# Shaping a nanobody against profilin

Our target was vertebrate profilin, an actin-binding protein: MSWNSYVDNMMADGQCQDAAIAGYKDNPGVWAKVDGGSFEHISKADIDALLCKDTSHMFTNGLNLGKDRCSALRHNFETDSTLDLRTKSKDGGPTYNITVGKGVQCLVFAKGKEGVHGGVVNKKVYDMIVYLKKSGY

Our starting binder was this nanobody: EVQLVESGGGLVQAGGSLRLSCAASGSISNFDFARWYRQAPGKQRELVASIYLFGTTTYVDSVKGRFTISRDNAENTLYLQMNSLKPEDTAVYYCWDHDALHTNEEYWGQGTQVTVSS

The predicted pose of the binder on its target:
Amino acid sequence: MSWNSYVDNMMADGQCQDAAIAGYKDNPGVWAKVDGGSFEHISKADIDALLCKDTSHMFTNGLNLGKDRCSALRHNFETDSTLDLRTKSKDGGPTYNITVGKGVQCLVFAKGKEGVHGGVVNKKVYDMIVYLKKSGY
Amino acid sequence: EVQLVESGGGLVQAGGSLRLSCAASGSISNFDFARWYRQAPGKQRELVASIYLFGTTTYVDSVKGRFTISRDNAENTLYLQMNSLKPEDTAVYYCWDHDALHTNEEYWGQGTQVTVSS
Repeated sequence: MSWNSYVDNMMADGQCQDAAIAGYKDNPGVWAKVDGGSFEHISKADIDALLCKDTSHMFTNGLNLGKDRCSALRHNFETDSTLDLRTKSKDGGPTYNITVGKGVQCLVFAKGKEGVHGGVVNKKVYDMIVYLKKSGY
Repeated sequence: EVQLVESGGGLVQAGGSLRLSCAASGSISNFDFARWYRQAPGKQRELVASIYLFGTTTYVDSVKGRFTISRDNAENTLYLQMNSLKPEDTAVYYCWDHDALHTNEEYWGQGTQVTVSS
């Protein structure tokens, strides 16, 4: 099964710099990614931290996602299936909005380009998660 | 076993318009990830237009502003509206669909000829 078309879909309008899909249940690991993107090296530990039921640590200590260190902005997995994050600045550089979507079997990741509003990234991930959940993912 | 059938091709004068259709059979093909390709005589098949799951469209530069890809999920049909046609648009046009979620198969139509006379 190829998941690359869904990553391509999230990248198609030019608003995102990166996207990925990763399994967290029966088939854990990265299912599709942008080669050379920041999500390329998402680890099992990264996924476990995203799924941790105690969400206080992601707001106080932050999270790693592959090469990115992130702060949590809004944790809504139980309501609209999304988690909004923002990258921490590296060397005084820009920060980016990331949304993680939680499906039945997988997580969907999108990272906006510089200046892309978090709501744009969130809607893109939300729409994909709604679609994937209808197919049992 | 062909599941995609193109129609709407033909002969048209430069500056004219044509609307291509691609009908799909079966419930597994909704044109979620769909494209039009074309192949001119002696040339490689080239991508013309793409449409994605939530309606984003992309086009090769040579057709931007002249061609529009669309789909009708209720009719299970993919379209290519071609306006301001040029002789260099002459080609066999193919529709393409990729069902990445269920079958992981590409589906190709058999093609429809478009000929643009000067």

The site centered on two target helices, one carrying Ser5, Tyr6, Asp8, Asn9 and Ala12, the other Asp127, Met128 and Tyr131. Every structure and outcome here was computed, not measured.

We numbered each chain sequentially, without an antibody scheme. Changed residues always belonged to the binder, and their contact partners to the target. Each variant was built on, and compared with, the best so far: the working design.

## CDR2 and CDR3 against the helices

We began with Thr58 to Ile, His98 to Thr and Leu101 to Phe. Thr58 had grazed target Ala12, His98 had hydrogen-bonded to Ser5, and Leu101 had rested against Tyr131. The trio rendered the binder far less potent in prediction. No reliable complex emerged, so the lost histidine bond was only one suspect.

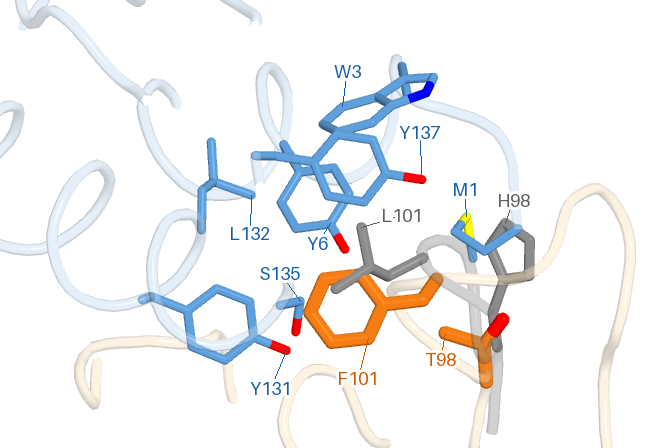
Leu101 to Phe and His98 to Thr near target Tyr6 and Tyr131, with old side chains gray, new ones orange and target residues blue. Dashes in these pictures mark polar contacts in a single prediction; the text counts only contacts that most of the models share.

Next came Phe54 to Tyr, in CDR2, where the ring lay against target Asp127 and Met128. Predicted binding went down sharply. The binder could not be placed with confidence; perhaps the added hydroxyl lacked room or a partner.

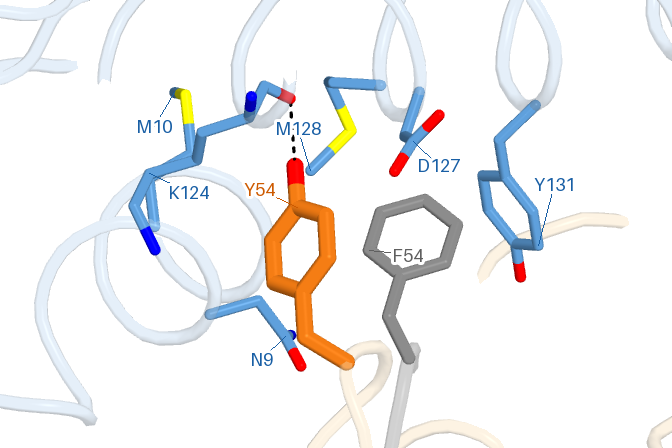
Phe54 to Tyr, with target Asp127, Met128 and Tyr131.

In CDR3, we changed Ala100, which touched target Tyr6, to Leu. The computed affinity improved. Leucine met both Tyr6 and Tyr131 and made a backbone hydrogen bond to Tyr6, while binder Leu101 reached Lys134 and Asn104 left Ser2. The longer nonpolar side chain probably filled space between the tyrosines. This became the working design.

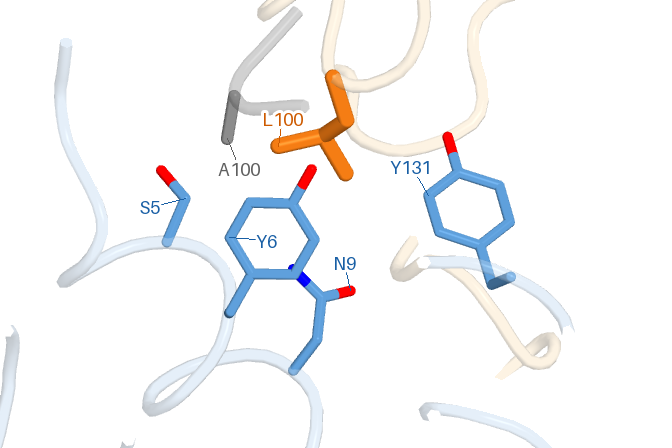
Ala100 to Leu, with the old binder overlaid on the new pose, beside target Tyr6 and Tyr131.

We then paired Phe33 to Tyr with Leu100 to Ile. Phe33, in CDR1, now touched only target Ser5, and Leu100 met the two tyrosines. The modelled effect was unfavorable. Tyr33 gained a hydrogen bond to Asp8, but Ile100, though still touching both tyrosines, lost the backbone bond. Branching close to the backbone may have strained the loop, although neither change was isolated.

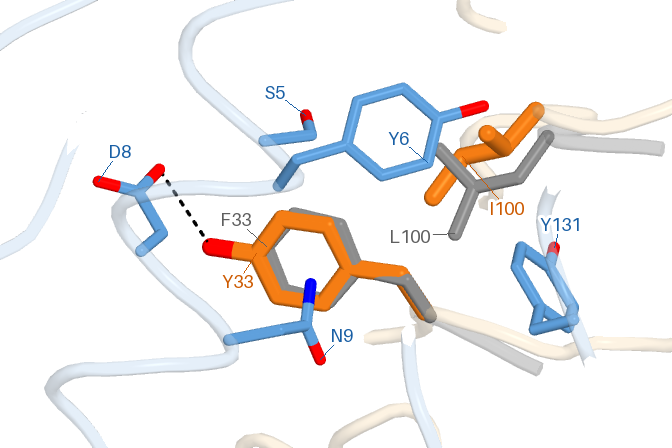
Leu100 to Ile and Phe33 to Tyr, with target Tyr6, Asp8 and Tyr131.

Another variant combined Tyr52 to Leu, Leu53 to Met and Leu101 to Ile. Tyr52 had covered target Asp8, Asn9 and Ala12; Leu53 had bridged Asn9, Met128 and Tyr131; Leu101 had met Tyr131, Lys134 and Ser135. The predicted hold was much looser. No dependable pose remained, suggesting that nonpolar character could not substitute for shape.

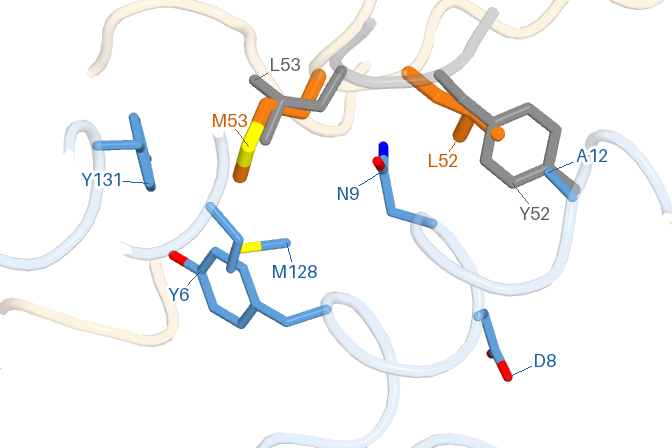
Leu53 to Met and Tyr52 to Leu, with target Asp8, Asn9, Ala12 and Met128.

## Around target Met128 and Tyr131

We tried Phe54 to Arg, again beside target Asp127 and Met128. Binding dropped steeply, per the model. A salt bridge to Asp127 was conceivable, but no credible complex formed. Charge may have been a poor trade for nonpolar cover on the methionine.

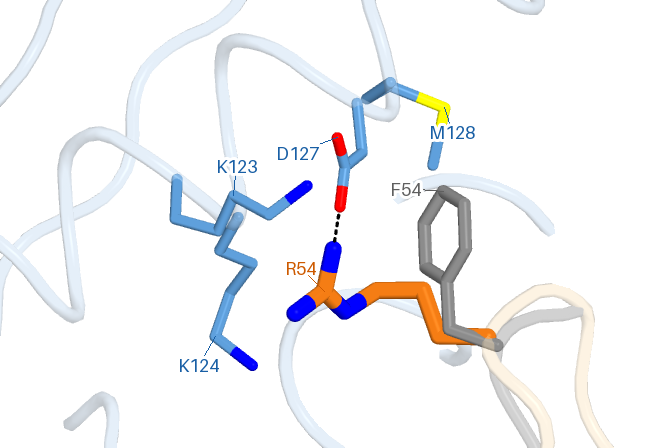
Phe54 to Arg, with target Lys124, Asp127 and Met128.

Then came Phe33 to Arg, Leu100 to Phe and Leu101 to Ile. The phenylalanine had touched target Ser5, and both leucines Tyr131. These changes left the binder predicted to be far less potent. Its placement was uncertain, so we could not separate added charge from altered bulk.

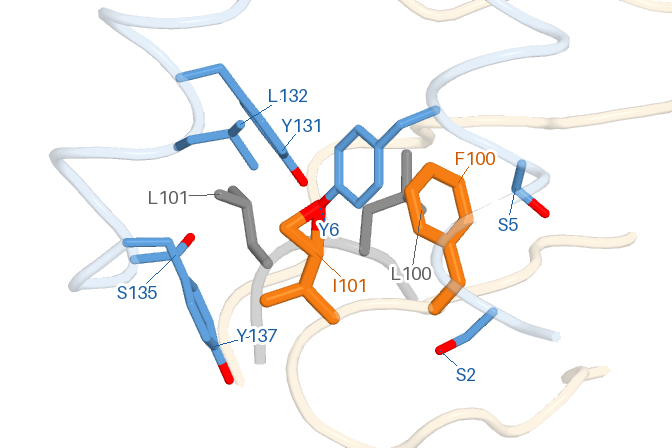
Leu100 to Phe and Leu101 to Ile, with target Tyr6, Tyr131 and Ser135.

Phe54 to Leu put an aliphatic side chain where the ring met target Asp127 and Met128. Computed binding went down a long way. Leucine only brushed Asn9, Lys124 and Asp127, and lost Met128. Taken with tyrosine and arginine, this suggested a spot suited to a flat, wholly nonpolar ring.

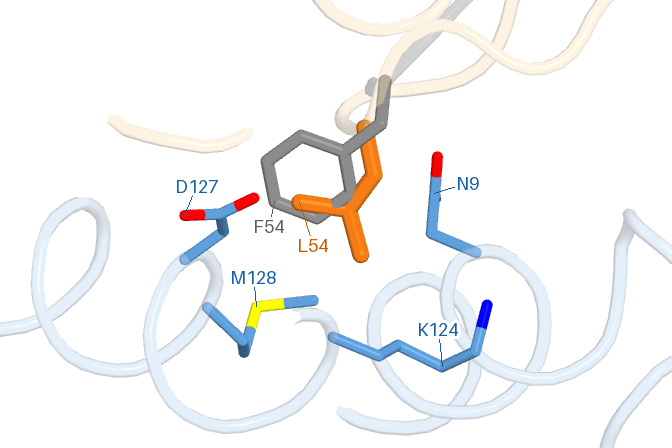
Phe54 to Leu, with target Asn9, Lys124, Asp127 and Met128.

## Along the target's first helix

We combined Asp32 to Ser, Phe33 to Arg and Tyr52 to Arg. Asp32 had hydrogen-bonded to target Tyr131, Phe33 had touched Ser5, and Tyr52 had spanned Asp8 to Ala12. Predicted affinity declined severely. No trustworthy pose appeared, despite the acidic Asp8 nearby; removing two rings and an aspartate together may have cost too much.

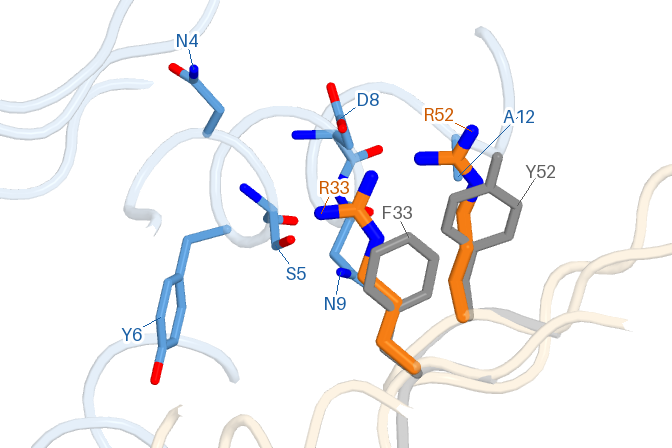
Tyr52 to Arg and Phe33 to Arg, overlaid on the earlier design's pose, with target Ser5, Asp8 and Ala12.

Next were Phe33 to Ile and Thr56 to Ile, at positions touching target Ser5 and Ala12, respectively. The computed effect was favorable. Ile33 reached Ser5, Tyr6 and Asn9, and Ile56 reached Ala12 and Asp13. Binder Arg35 gained a salt bridge to Asp8, and Leu53 and His98 met Tyr6, although Leu100 lost its backbone bond. The binder seemed to settle more snugly along the helix. We carried both changes forward, unable to divide the credit.

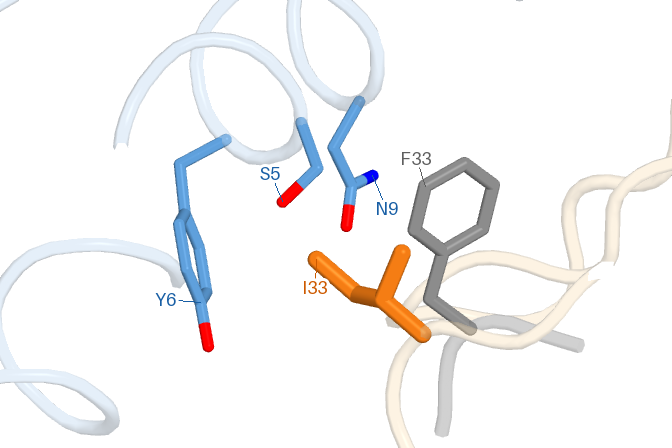
Phe33 to Ile, with target Ser5, Tyr6 and Asn9.

We followed with Asp32 to Leu, Ile56 to Leu and Leu100 to Arg. Asp32 had bonded to target Tyr131, Ile56 had touched Ala12 and Asp13, and Leu100 now sat among Trp3, Tyr6, Tyr131, Ser135 and Tyr137. The modelled hold was far looser. With no convincing complex, the lost hydrogen bond and a charge amid aromatic rings were both plausible causes.

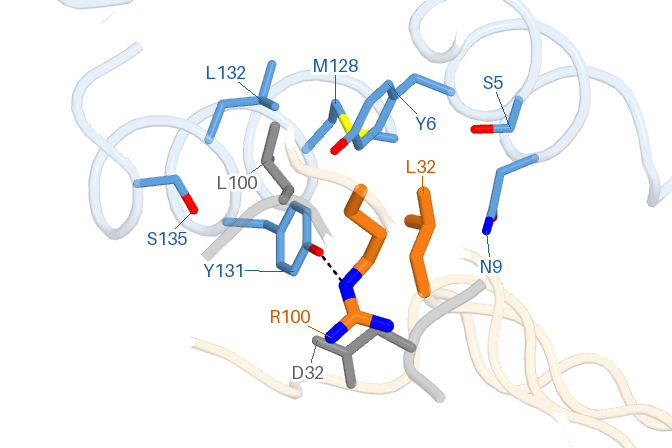
Leu100 to Arg and Asp32 to Leu, with target Tyr6, Met128 and Tyr131.

We tried Ile33 to Val, trimming one carbon from the side chain against target Ser5, Tyr6 and Asn9. Predicted binding dropped heavily. Valine kept only Ser5, so it was probably too short to fill this spot.

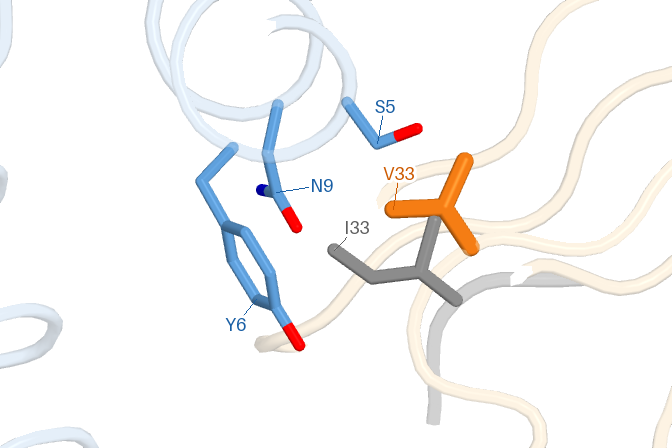
Ile33 to Val, with target Ser5, Tyr6 and Asn9.

## The aromatic patch and its surroundings

The next variant joined Arg35 to Asn, Leu53 to Pro and Leu100 to Phe. Arg35 had paired with target Asp8, Leu53 had made a backbone hydrogen bond to Asn9, and Leu100 had occupied the aromatic patch around Trp3 and Tyr6. The combination rendered the binder much less potent by computation. No reliable pose was found. Asparagine cannot form a salt bridge, and proline constrains the backbone; either might have mattered, as might the added ring.

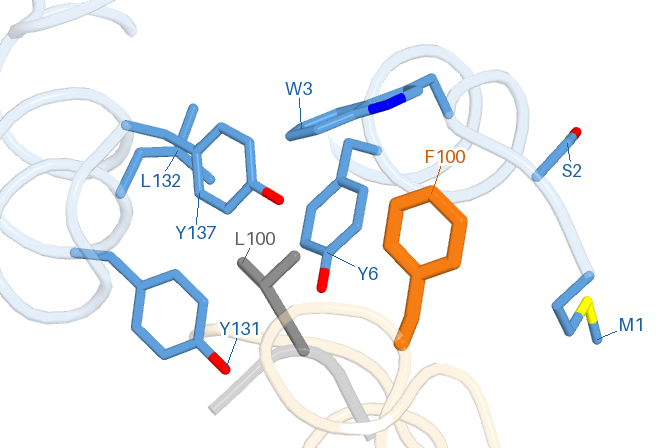
Leu100 to Phe, with target Trp3, Tyr6, Tyr131 and Tyr137.

Leu100 to Met placed a flexible chain in that same patch. Predicted binding stayed about level. Methionine kept only target Trp3 and Tyr6, hinting that leucine's other contacts were dispensable. The working design retained leucine.

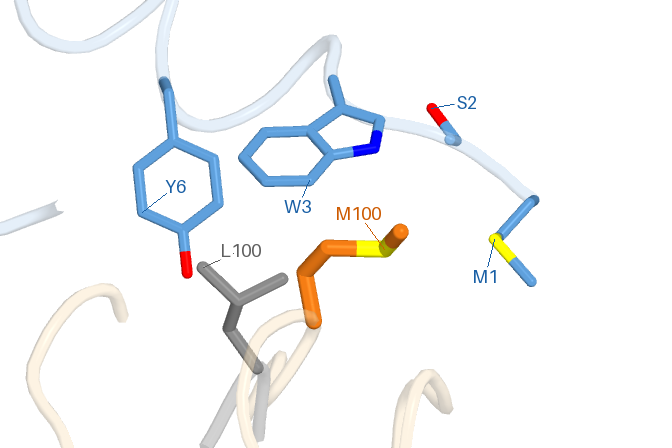
Leu100 to Met, with the old binder overlaid on the new pose, beside target Trp3 and Tyr6.

Then came Ile28 to Ser, Trp96 to Thr and Leu100 to Pro. Ile28 had made no lasting contact, Trp96 had skimmed target Ser2 and Ser5, and Leu100 had filled the patch. The modelled affinity improved. Pro100 met Ser2, Trp3 and Tyr6, while Ser28 and Thr96 made no steady contacts. Binder Leu101 gained Trp3 and Tyr6, and Phe54 gained Tyr131, though Ile33 lost Asn9, Ile56 lost Asp13 and His98 lost Tyr6. Proline may have stiffened CDR3 in a useful shape, but it was never tested alone. All three entered the working design.

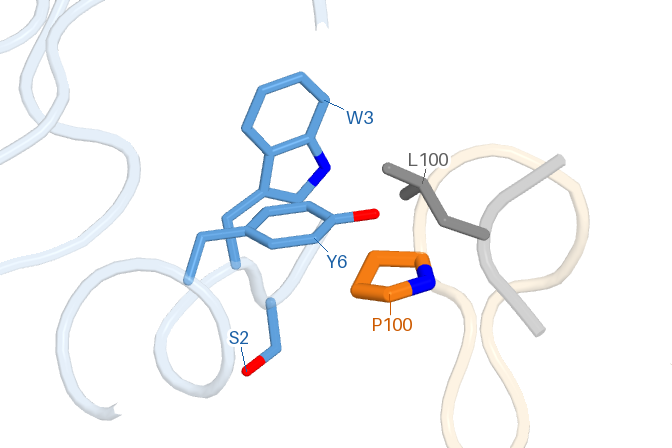
Leu100 to Pro, with the old binder overlaid on the new pose, beside target Ser2, Trp3 and Tyr6.

## Between the helices and at their edges

We paired Leu53 to Phe with Ile56 to Met. Leu53 had nestled among target Tyr6, Asn9, Met128 and Tyr131, while Ile56 had only slight contacts around Ala12. The predicted effect was strongly unfavorable. The binder had no dependable placement; a ring may have been too bulky between the helices.

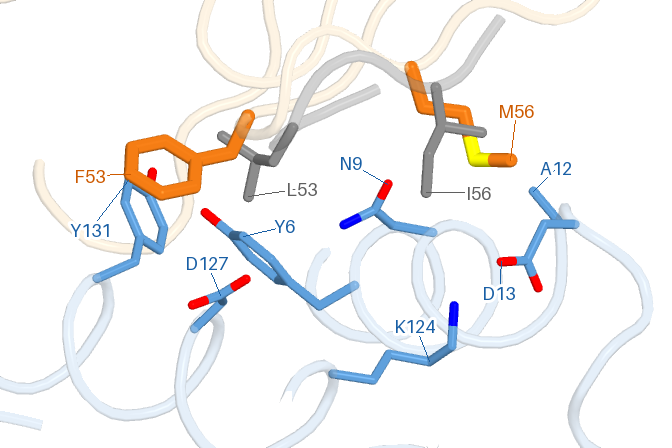
Leu53 to Phe and Ile56 to Met, with target Tyr6, Asn9, Ala12 and Tyr131.

We also combined Tyr52 to Gly, Leu101 to Met and Asn104 to Leu. Tyr52 had covered target Asp8, Asn9 and Ala12, Leu101 had met Trp3, Tyr6, Tyr131 and Tyr137, and Asn104 had no stable partner. The computed hold was much looser. No credible complex resulted; losing the entire tyrosine side chain was a likely, though unproven, contributor.

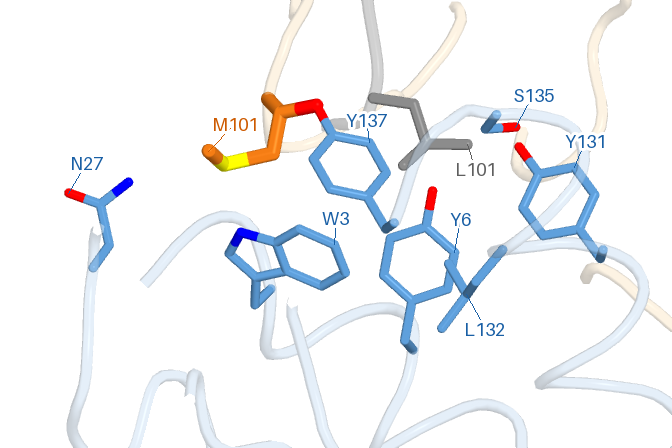
Leu101 to Met, with target Trp3, Tyr6, Tyr131 and Tyr137.

## What this surface asked of a binder

The best design carried Ile28 to Ser, Phe33 to Ile, Thr56 to Ile, Trp96 to Thr and Ala100 to Pro, by way of leucine. It had a confidently modelled interface and was predicted to bind far better than the start.

Its sequence was: EVQLVESGGGLVQAGGSLRLSCAASGSSSNFDIARWYRQAPGKQRELVASIYLFGITTYVDSVKGRFTISRDNAENTLYLQMNSLKPEDTAVYYCTDHDPLHTNEEYWGQGTQVTVSS

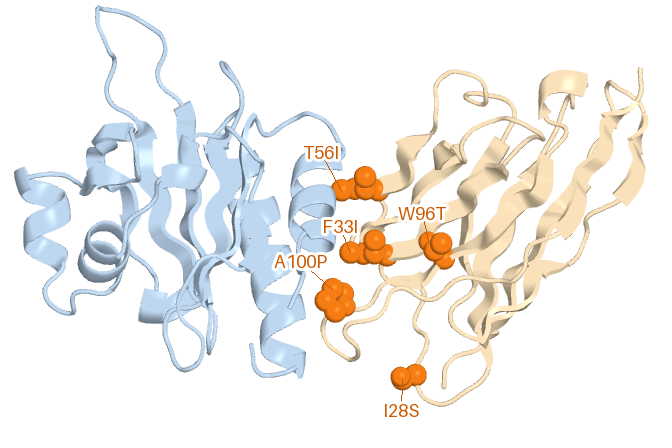
The final complex, with the target pale blue, the binder pale orange and side chains differing from the start as orange spheres.

The predictions favored a closely fitted, largely nonpolar core. Binder Phe54 covered target Met128, Leu53 sat between the helices, and Ile33 and Tyr52 lined the first helix. Against target Trp3 and Tyr6, they favored Leu101 beside a nonpolar residue at 100: leucine beat alanine, methionine matched leucine, and proline belonged to the best combination.

Polar anchors accompanied that core: binder Asp32 to target Tyr131, Arg35 to Asp8, His98 to Ser5, and the Leu53 backbone to Asn9. None was tested in isolation.

The clearest things to avoid were tyrosine, arginine or leucine at binder position 54, and valine at 33. Less directly, since these came only in combinations, the predictions disfavored introducing arginine at 33, 52 or 100, phenylalanine at 100, and replacing Tyr52, Leu53 or Leu101.